# Nanobody variants against a Tateyamaria cupredoxin domain-containing protein

Target, a cupredoxin domain-containing protein from Tateyamaria: MKRAIFTGTVVTALIFATTAMAAEHNILILPDTYFPETTYLNPGDTVKFINISGDEHTIIAANEAWTIGPLDAEEEYSMVVDSEIERTFHNANAINSDGTYAVTGDISFDASPVN

Starting nanobody, numbered sequentially along its chain: QLQLQESGPGLVKPSETLSLTCTVSGGSNSKSGSNWGWIRQPPGKGLEWIGHIDFNGRTYYNPSLENRVTISVDTSKNQFSLKLSSVTAADTAVYYCARIRVVYKGPIIFRYRGQGTLVTVSS

In silico complex, binder last:
């Protein structure tokens, strides 16, 4: 009996690593709020601030970690959000009498709530 | 609408302090959300950033000048100022004040600058 010929087919599984395209998320700047108040995104996504508050607007991060502005009325500004960014931010011009910020927005890297 | 006007002596002697004031007019009460800065252009050369102050009072200076520069704000007068100590002929330039836009991990943008004022350092 001659040796068995083993024709092993090497099946290379092509794992398609889908490169997620960076998404763009709008944040509306309104007179008294950010809409949405919490923006769910991934690091590497883009945020576009759209100032429809009717006035110039400056954004300040918690603990003064960063600032953006001033943005003129009707101005749009886009930036890439990295994993290092301070994710809580405020309207720098909306300060309560006790010195706290009256208007807050958040960026979350968590999964968006369902229902 | 927003206007910035530089003022101060046009002639400064070597080793003295250059002092300029920028008067801000035509704007709303937006100083808590604004950033102010100074740039200069020596004769025949490009623009050079001197420094700026943010709405929280933090100062940022060009490292080449930082030992000689002071920027301050007087909110009661809607003014901000530049002091540059120990001047030499190399500090002869047109000086501009400007409103600055700050961005996350991006360039400093100079907006609404004044017309500029020539300061000559000469004996």
């Amino acid at each position: 009996m001659k040796r068995a010929i083993f024709t092993g087919t090497v099946v290379t599984a092509l794992i398609f690593a889908t490169t997620a395209m960076a998404a763009e998320h709008n944040i509306l700047i309104l007179p008294d709020t950010y809409f949405p108040e919490t923006t769910y995104l991934n690091p590497g996504d883009t945020v576009k601030f759209i100032n429809i508050s009717g006035d110039e607007h400056t954004i300040i991060a918690a603990n003064e970690a960063w600032t953006i502005g001033p943005l003129d009325a009707e101005e749009e500004y886009s930036m890439v959000v990295d994993s290092e960014i301070e994710r809580t931010f405020h309207n720098a011009n909306a300060i309560n009498s006790d010195g706290t910020y009256a208007v807050t927005g958040d960026i979350s890297f968590d999964a968006s709530p369902v229902n | 609408q927003l206007q910035l006007q530089e003022s101060g002596p046009g002639l400064v002697k070597p080793s003295e302090t250059l002092s300029l004031t920028c008067t801000v007019s035509g704007g709303s009460n937006s100083k808590s959300g604004s950033n102010w800065g100074w740039i200069r252009q020596p004769p025949g050369k490009g623009l050079e950033w001197i420094g700026h102050i943010d709405f929280n009072g933090r100062t940022y200076y060009n490292p080449s000048l930082e030992n000689r520069v002071t920027i301050s704000v007087d909110t009661s007068k809607n003014q901000f100022s530049l002091k540059l100590s120990s001047v030499t002929a190399a500090d002869t330039a047109v000086y501009y004040c400007a409103r600055i836009r700050v961005v996350y991990k991006g360039p400093i943008i100079f907006r609404y600058r004044g017309q500029g004022t020539l300061v000559t350092v000469s004996s």

All structures and binding changes here are computed predictions, not experimental observations.

## Round 1

Problem: In the binder's CDR2 loop, Phe55 rests against target Ile60 and Thr67, and Asn56 hydrogen-bonds to target Glu64. What do p.Phe55Glu and p.Asn56Ser do together?

Solution: The pair ranks lower than the starting baseline, with no reliable pose. Trading a ring for a charge beside Ile60 may hurt, but neither swap is isolated.

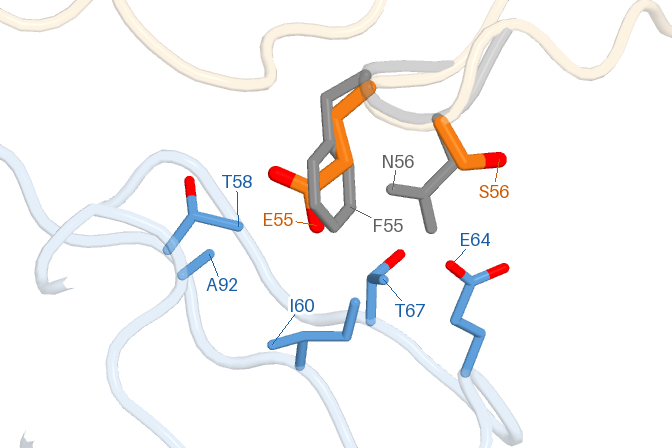
Swaps p.Phe55Glu and p.Asn56Ser overlaid on the baseline pose near target Ile60 and Glu64, with old side chains gray, new ones orange and target residues blue. Throughout, dashed lines are the polar contacts of just the one model drawn; some don't hold up in repeat predictions, and the text doesn't count them.

## Round 2

Problem: Tyr104 in the binder's CDR3 nestles among target Trp66, Ile68, Met79, Asp82 and Ile85, hydrogen-bonding to Asp82. How does p.Tyr104Val fare?

Solution: It is predicted to diminish binding sharply. Its placement is uncertain, but valine lacks both the reach and the hydroxyl that probably suit this pocket.

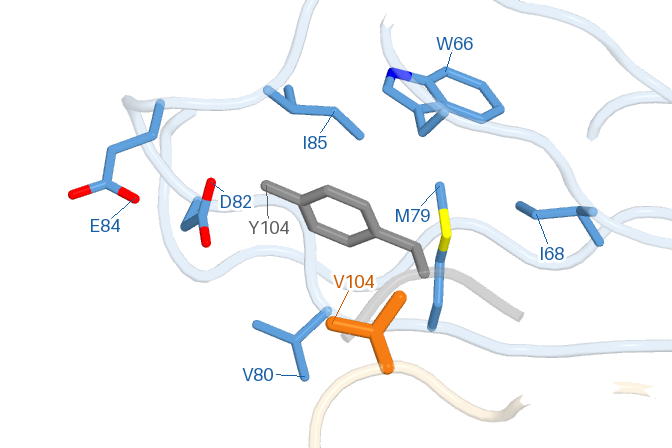
Overlay of p.Tyr104Val near target Trp66, Met79 and Asp82.

## Round 3

Problem: Binder Gly33, in CDR1, grazes target Thr58, Pro70 and Asn93, while binder Lys105 forms salt bridges with target Asp82 and Glu84. What follows from p.Gly33Leu with p.Lys105Gly?

Solution: The variant ranks far lower and lacks a dependable pose. Crowding by leucine, lost charge pairing, or both could be responsible.

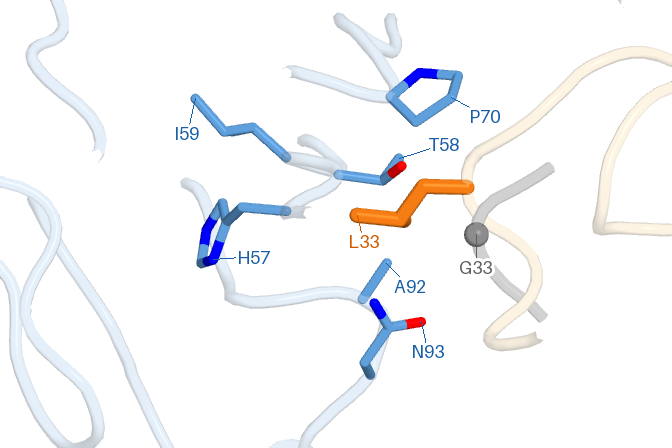
Overlay of p.Gly33Leu near target Thr58, Pro70 and Asn93.

## Round 4

Problem: Binder Tyr104 fills the target pocket between Trp66 and Asp82. What about p.Tyr104Pro?

Solution: Proline ranks lower, with no trustworthy pose. Losing the ring and hydroxyl probably matters, though why valine costs more is unexplained.

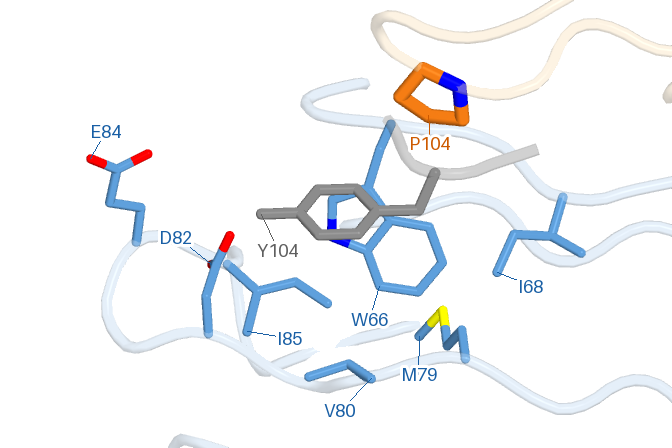
Overlay of p.Tyr104Pro near target Trp66 and Asp82.

## Round 5

Problem: Binder Tyr104 hydrogen-bonds to target Asp82, and binder Arg111 pairs with target Asp72. How do p.Tyr104Phe and p.Arg111Gly compare with the baseline?

Solution: Together they are predicted to diminish binding, and the geometry is unresolved. Each removes a partner for a target carboxylate, so either could explain it.

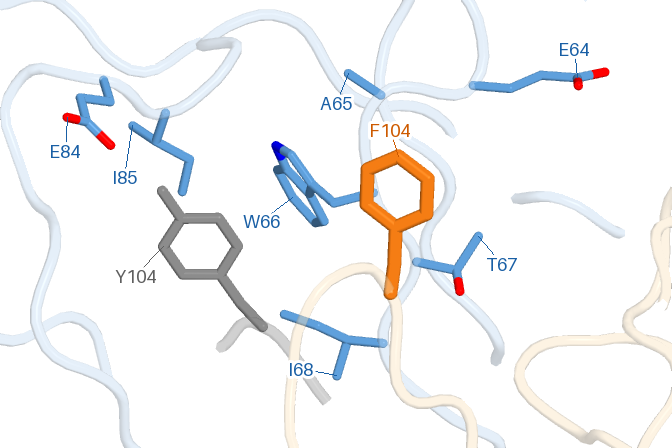
Overlay of p.Tyr104Phe near target Trp66, Ile68 and Ile85.

## Round 6

Problem: Binder Gly33 skims target Thr58, Pro70 and Asn93. Binder Arg101 meets target Gly69, the Pro70 backbone and the charge of Glu75. What happens with p.Gly33Tyr and p.Arg101Ser?

Solution: The combination ranks lower, without a convincing pose. Added bulk and a missing salt bridge are both plausible causes.

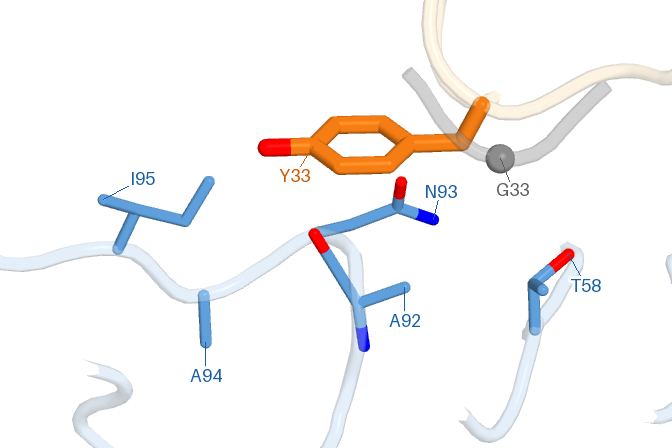
Overlay of p.Gly33Tyr near target Thr58 and Asn93.

## Round 7

Problem: Binder Ser32, in CDR1, brushes target Ala92 and Asn93. Where does p.Ser32Ile rank?

Solution: It ranks lower. No reliable contacts explain why, although a branched, nonpolar side chain may fit this target loop poorly.

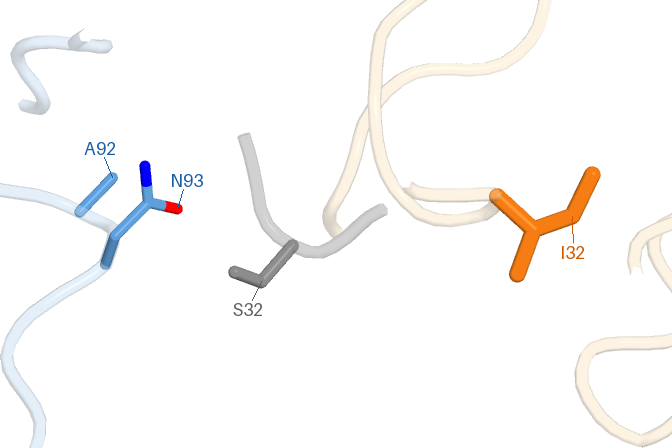
Overlay of p.Ser32Ile near target Ala92 and Asn93.

## Round 8

Problem: Binder Asn56 hydrogen-bonds to target Glu64. What does p.Asn56Asp do?

Solution: This swap is predicted to diminish binding. The pose is uncertain, but replacing a hydrogen-bond donor with a negative charge probably repels Glu64.

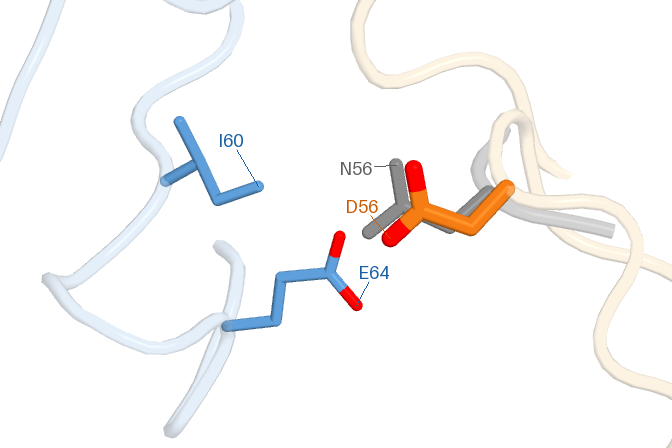
Overlay of p.Asn56Asp near target Ile60 and Glu64.

## Round 9

Problem: Binder Asn56 still offers its amide to target Glu64. How does p.Asn56Tyr fare?

Solution: It ranks higher and becomes the baseline. Tyr56 lies against target Ile60 and Glu64 and hydrogen-bonds to the Trp66 backbone. A longer, neutral side chain likely covers more surface without repulsion.

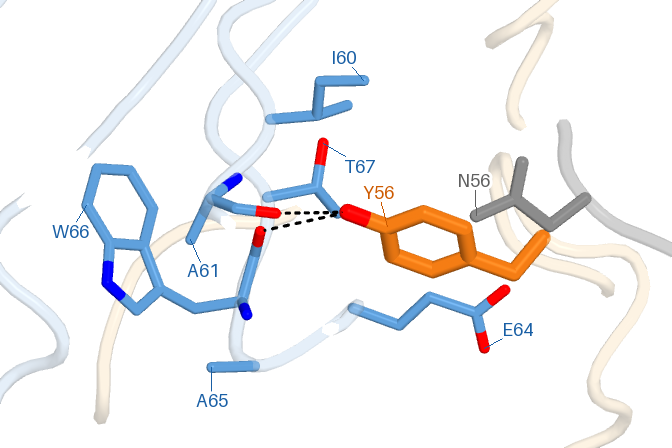
Swap p.Asn56Tyr beside target Ile60, Glu64 and Trp66.

## Round 10

Problem: Binder Ser34, in CDR1, has no lasting target contact. What comes of p.Ser34Arg?

Solution: The swap is predicted to boost binding and joins the baseline. Arg34 makes no steady contact either, so contacts do not explain the gain. Longer-range attraction to the acidic target is one possibility.

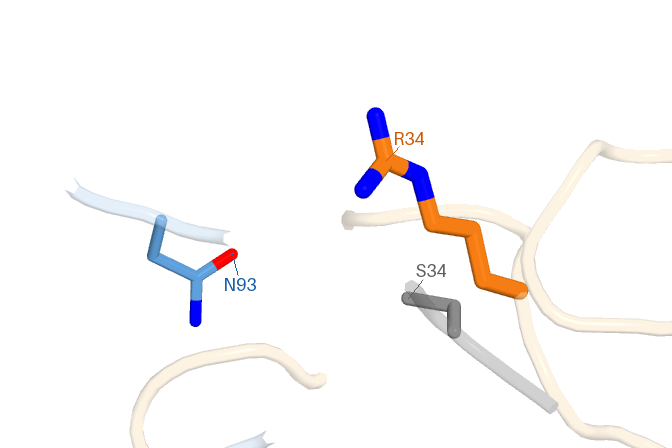
Swap p.Ser34Arg with target Asn93.

## Round 11

Problem: Binder Ser32 now has no steady partner, while binder Tyr56 leans on target Ile60 and Glu64. What do p.Ser32Arg and p.Tyr56Gln bring?

Solution: The pair ranks higher, and both enter the baseline. Arg32 hydrogen-bonds to the target's Ala92 backbone, uses its own backbone to bond with Asn93, and touches Ile95. Gln56 hydrogen-bonds to target Glu64, and binder Lys31 gains a salt bridge to target Asp55. A few other contacts disappear. A better-seated CDR1 may explain the gain, but neither swap earns sole credit.

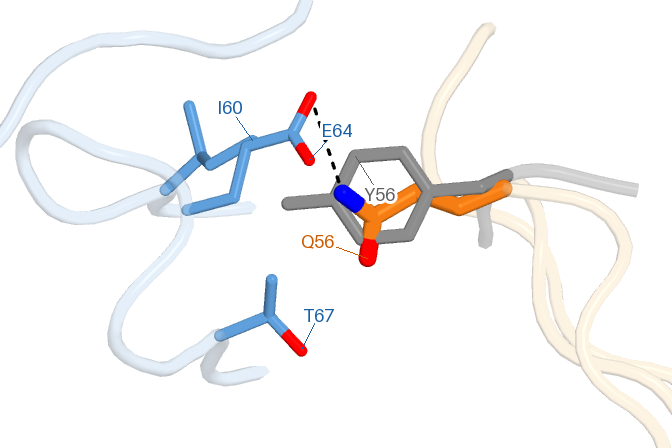
Swap p.Tyr56Gln beside target Ile60 and Glu64.

## Round 12

Problem: Binder Arg32 holds target Ala92, Asn93 and Ile95, and binder Gln56 bonds to target Glu64. What about p.Arg32Pro with p.Gln56Arg?

Solution: This variant ranks far lower. Arg56 forms a salt bridge with Glu64, but Pro32 hardly reaches the target and binder Lys31 loses its bridge. Disrupting CDR1 may outweigh the new pairing, though the swaps are not separated.

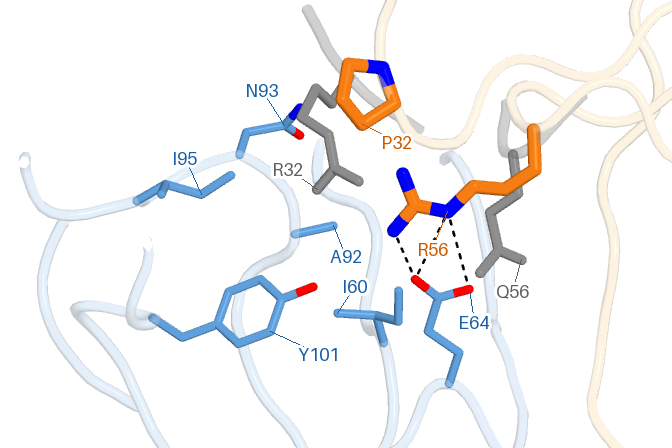
Swaps p.Arg32Pro and p.Gln56Arg with target Glu64, Ala92 and Asn93.

## Round 13

Problem: Binder Tyr104 now contacts target Trp66, Met79, Asp82 and Ile85. How does p.Tyr104Pro fare on this baseline?

Solution: Again it is predicted to diminish binding. Pro104 touches target Trp66, Ile68 and Tyr77, but the Asp82 hydrogen bond and both salt bridges of binder Lys105 vanish. Tyrosine may also help position its neighbor.

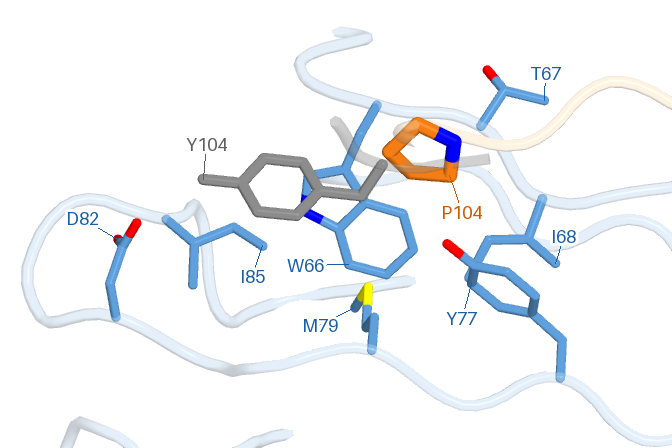
Swap p.Tyr104Pro among target Trp66, Tyr77 and Asp82.

## Round 14

Problem: Binder Phe55 sits against target Thr58, Ile60 and Thr67. What does adding a hydroxyl through p.Phe55Tyr do?

Solution: The design ranks far lower. Tyr55 only grazes target Ile60 and Glu64, and binder Gly33 and Asn35 lose hydrogen bonds. This patch seems to lack room for a polar tip.

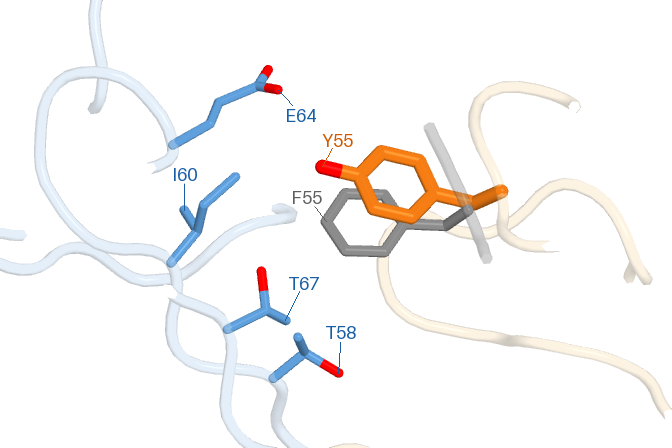
Swap p.Phe55Tyr beside target Thr58, Ile60 and Thr67.

## Round 15

Problem: Binder Tyr112, in CDR3, touches and hydrogen-bonds to target Asp72. Where does p.Tyr112His rank?

Solution: It ranks about level, so the baseline keeps tyrosine. His112 has no stable contact, while binder Arg101 and Arg111 gain bonds to the target's Pro70 backbone. The Asp72 contact appears dispensable or compensated.

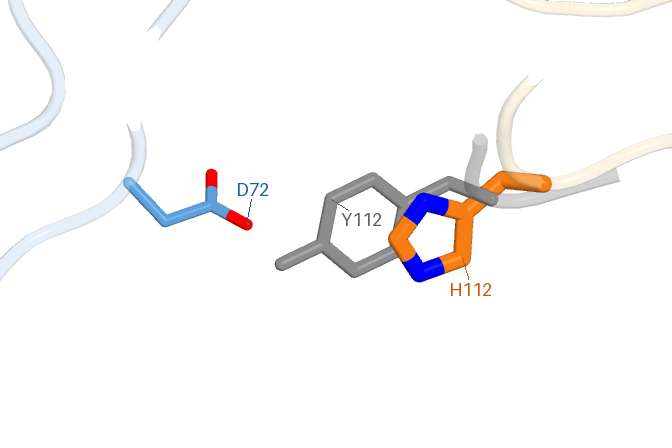
Swap p.Tyr112His with target Asp72.

## Round 16

Problem: Binder Arg101 lies along target Gly69 and Tyr77 and pairs with Glu75. What follows from p.Arg101Tyr?

Solution: It is predicted to diminish binding greatly, leaving no credible pose. Like serine earlier, tyrosine cannot supply the positive charge that Glu75 probably favors.

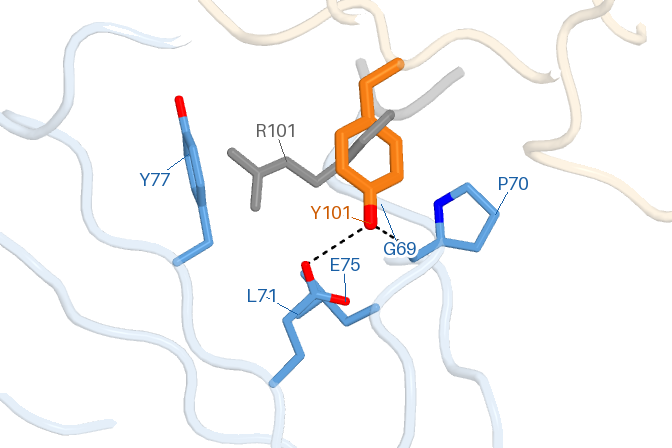
Swap p.Arg101Tyr near target Gly69, Glu75 and Tyr77.

## Round 17

Problem: Binder Val103, in CDR3, rests on target Tyr77. What does p.Val103Tyr change?

Solution: The variant ranks lower. Tyr103 still meets Tyr77, and its neighbors gain contacts, while binder Asn35 loses its bond to the target's Gly69 backbone. These mixed changes give no clear explanation.

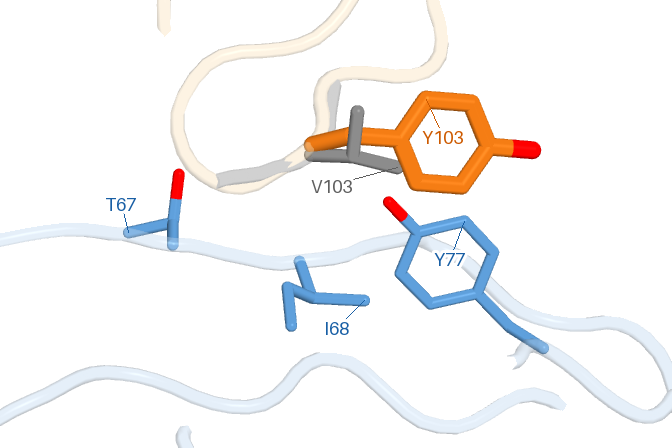
Swap p.Val103Tyr beside target Tyr77.

## Round 18

Problem: Binder Lys31, in CDR1, pairs with target Asp55 and touches Glu56. How does p.Lys31Ser fare?

Solution: Serine is predicted to diminish binding. It just brushes target Glu56, and binder Arg32 lets go of target Ala92, Asn93 and Ile95. Lysine's salt bridge plausibly steadies this stretch of CDR1.

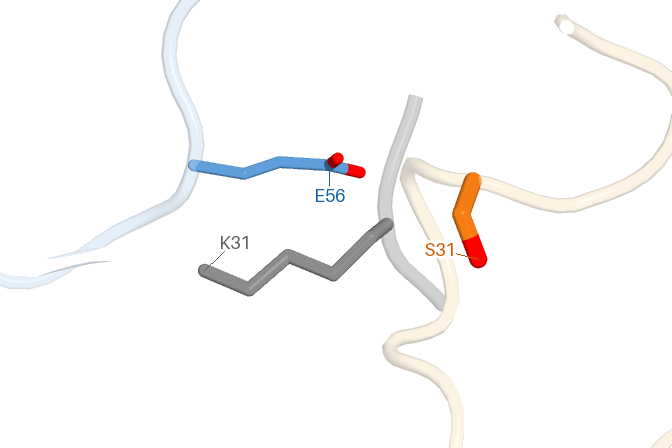
Swap p.Lys31Ser near target Glu56, with the old binder overlaid on the new pose.

## What the target favors

The best design is the round 11 baseline, carrying p.Ser32Arg, p.Ser34Arg and p.Asn56Gln. It ranks far higher than the start, with moderate confidence in its predicted interface.

Final nanobody: QLQLQESGPGLVKPSETLSLTCTVSGGSNSKRGRNWGWIRQPPGKGLEWIGHIDFQGRTYYNPSLENRVTISVDTSKNQFSLKLSSVTAADTAVYYCARIRVVYKGPIIFRYRGQGTLVTVSS

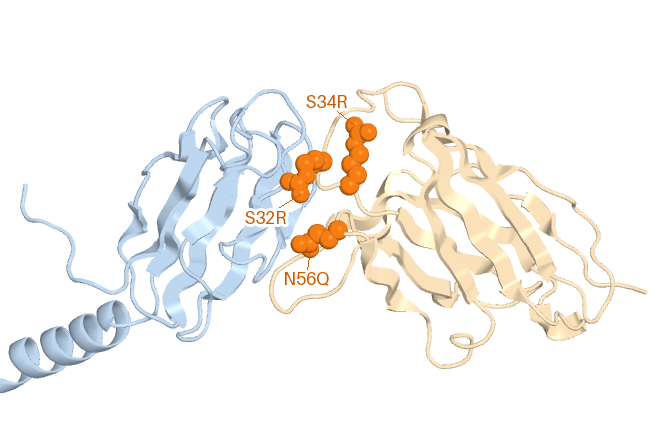
The final complex, with the target pale blue, the binder pale orange and side chains that differ from the start as orange spheres.

The predictions favor positive binder side chains facing target acids: Lys31 at Asp55, Arg99 at Glu56 and Asp72, Arg101 and Arg111 at Glu75, and Lys105 at Asp82 and Glu84. In the final model, binder Arg34 also pairs with target Glu56.

They also favor binder Tyr104 in the largely nonpolar pocket, Phe55 against target Ile60, Arg32 along the target's Ala92 loop, and neutral glutamine or tyrosine at binder position 56. Binder Val102 contributes a backbone bond to target Gly69, and position 112 tolerates histidine.

On the binder, the predictions argue against an acid at 56, tyrosine at 55, 101 or 103, valine or proline at 104, isoleucine at 32 and serine at 31.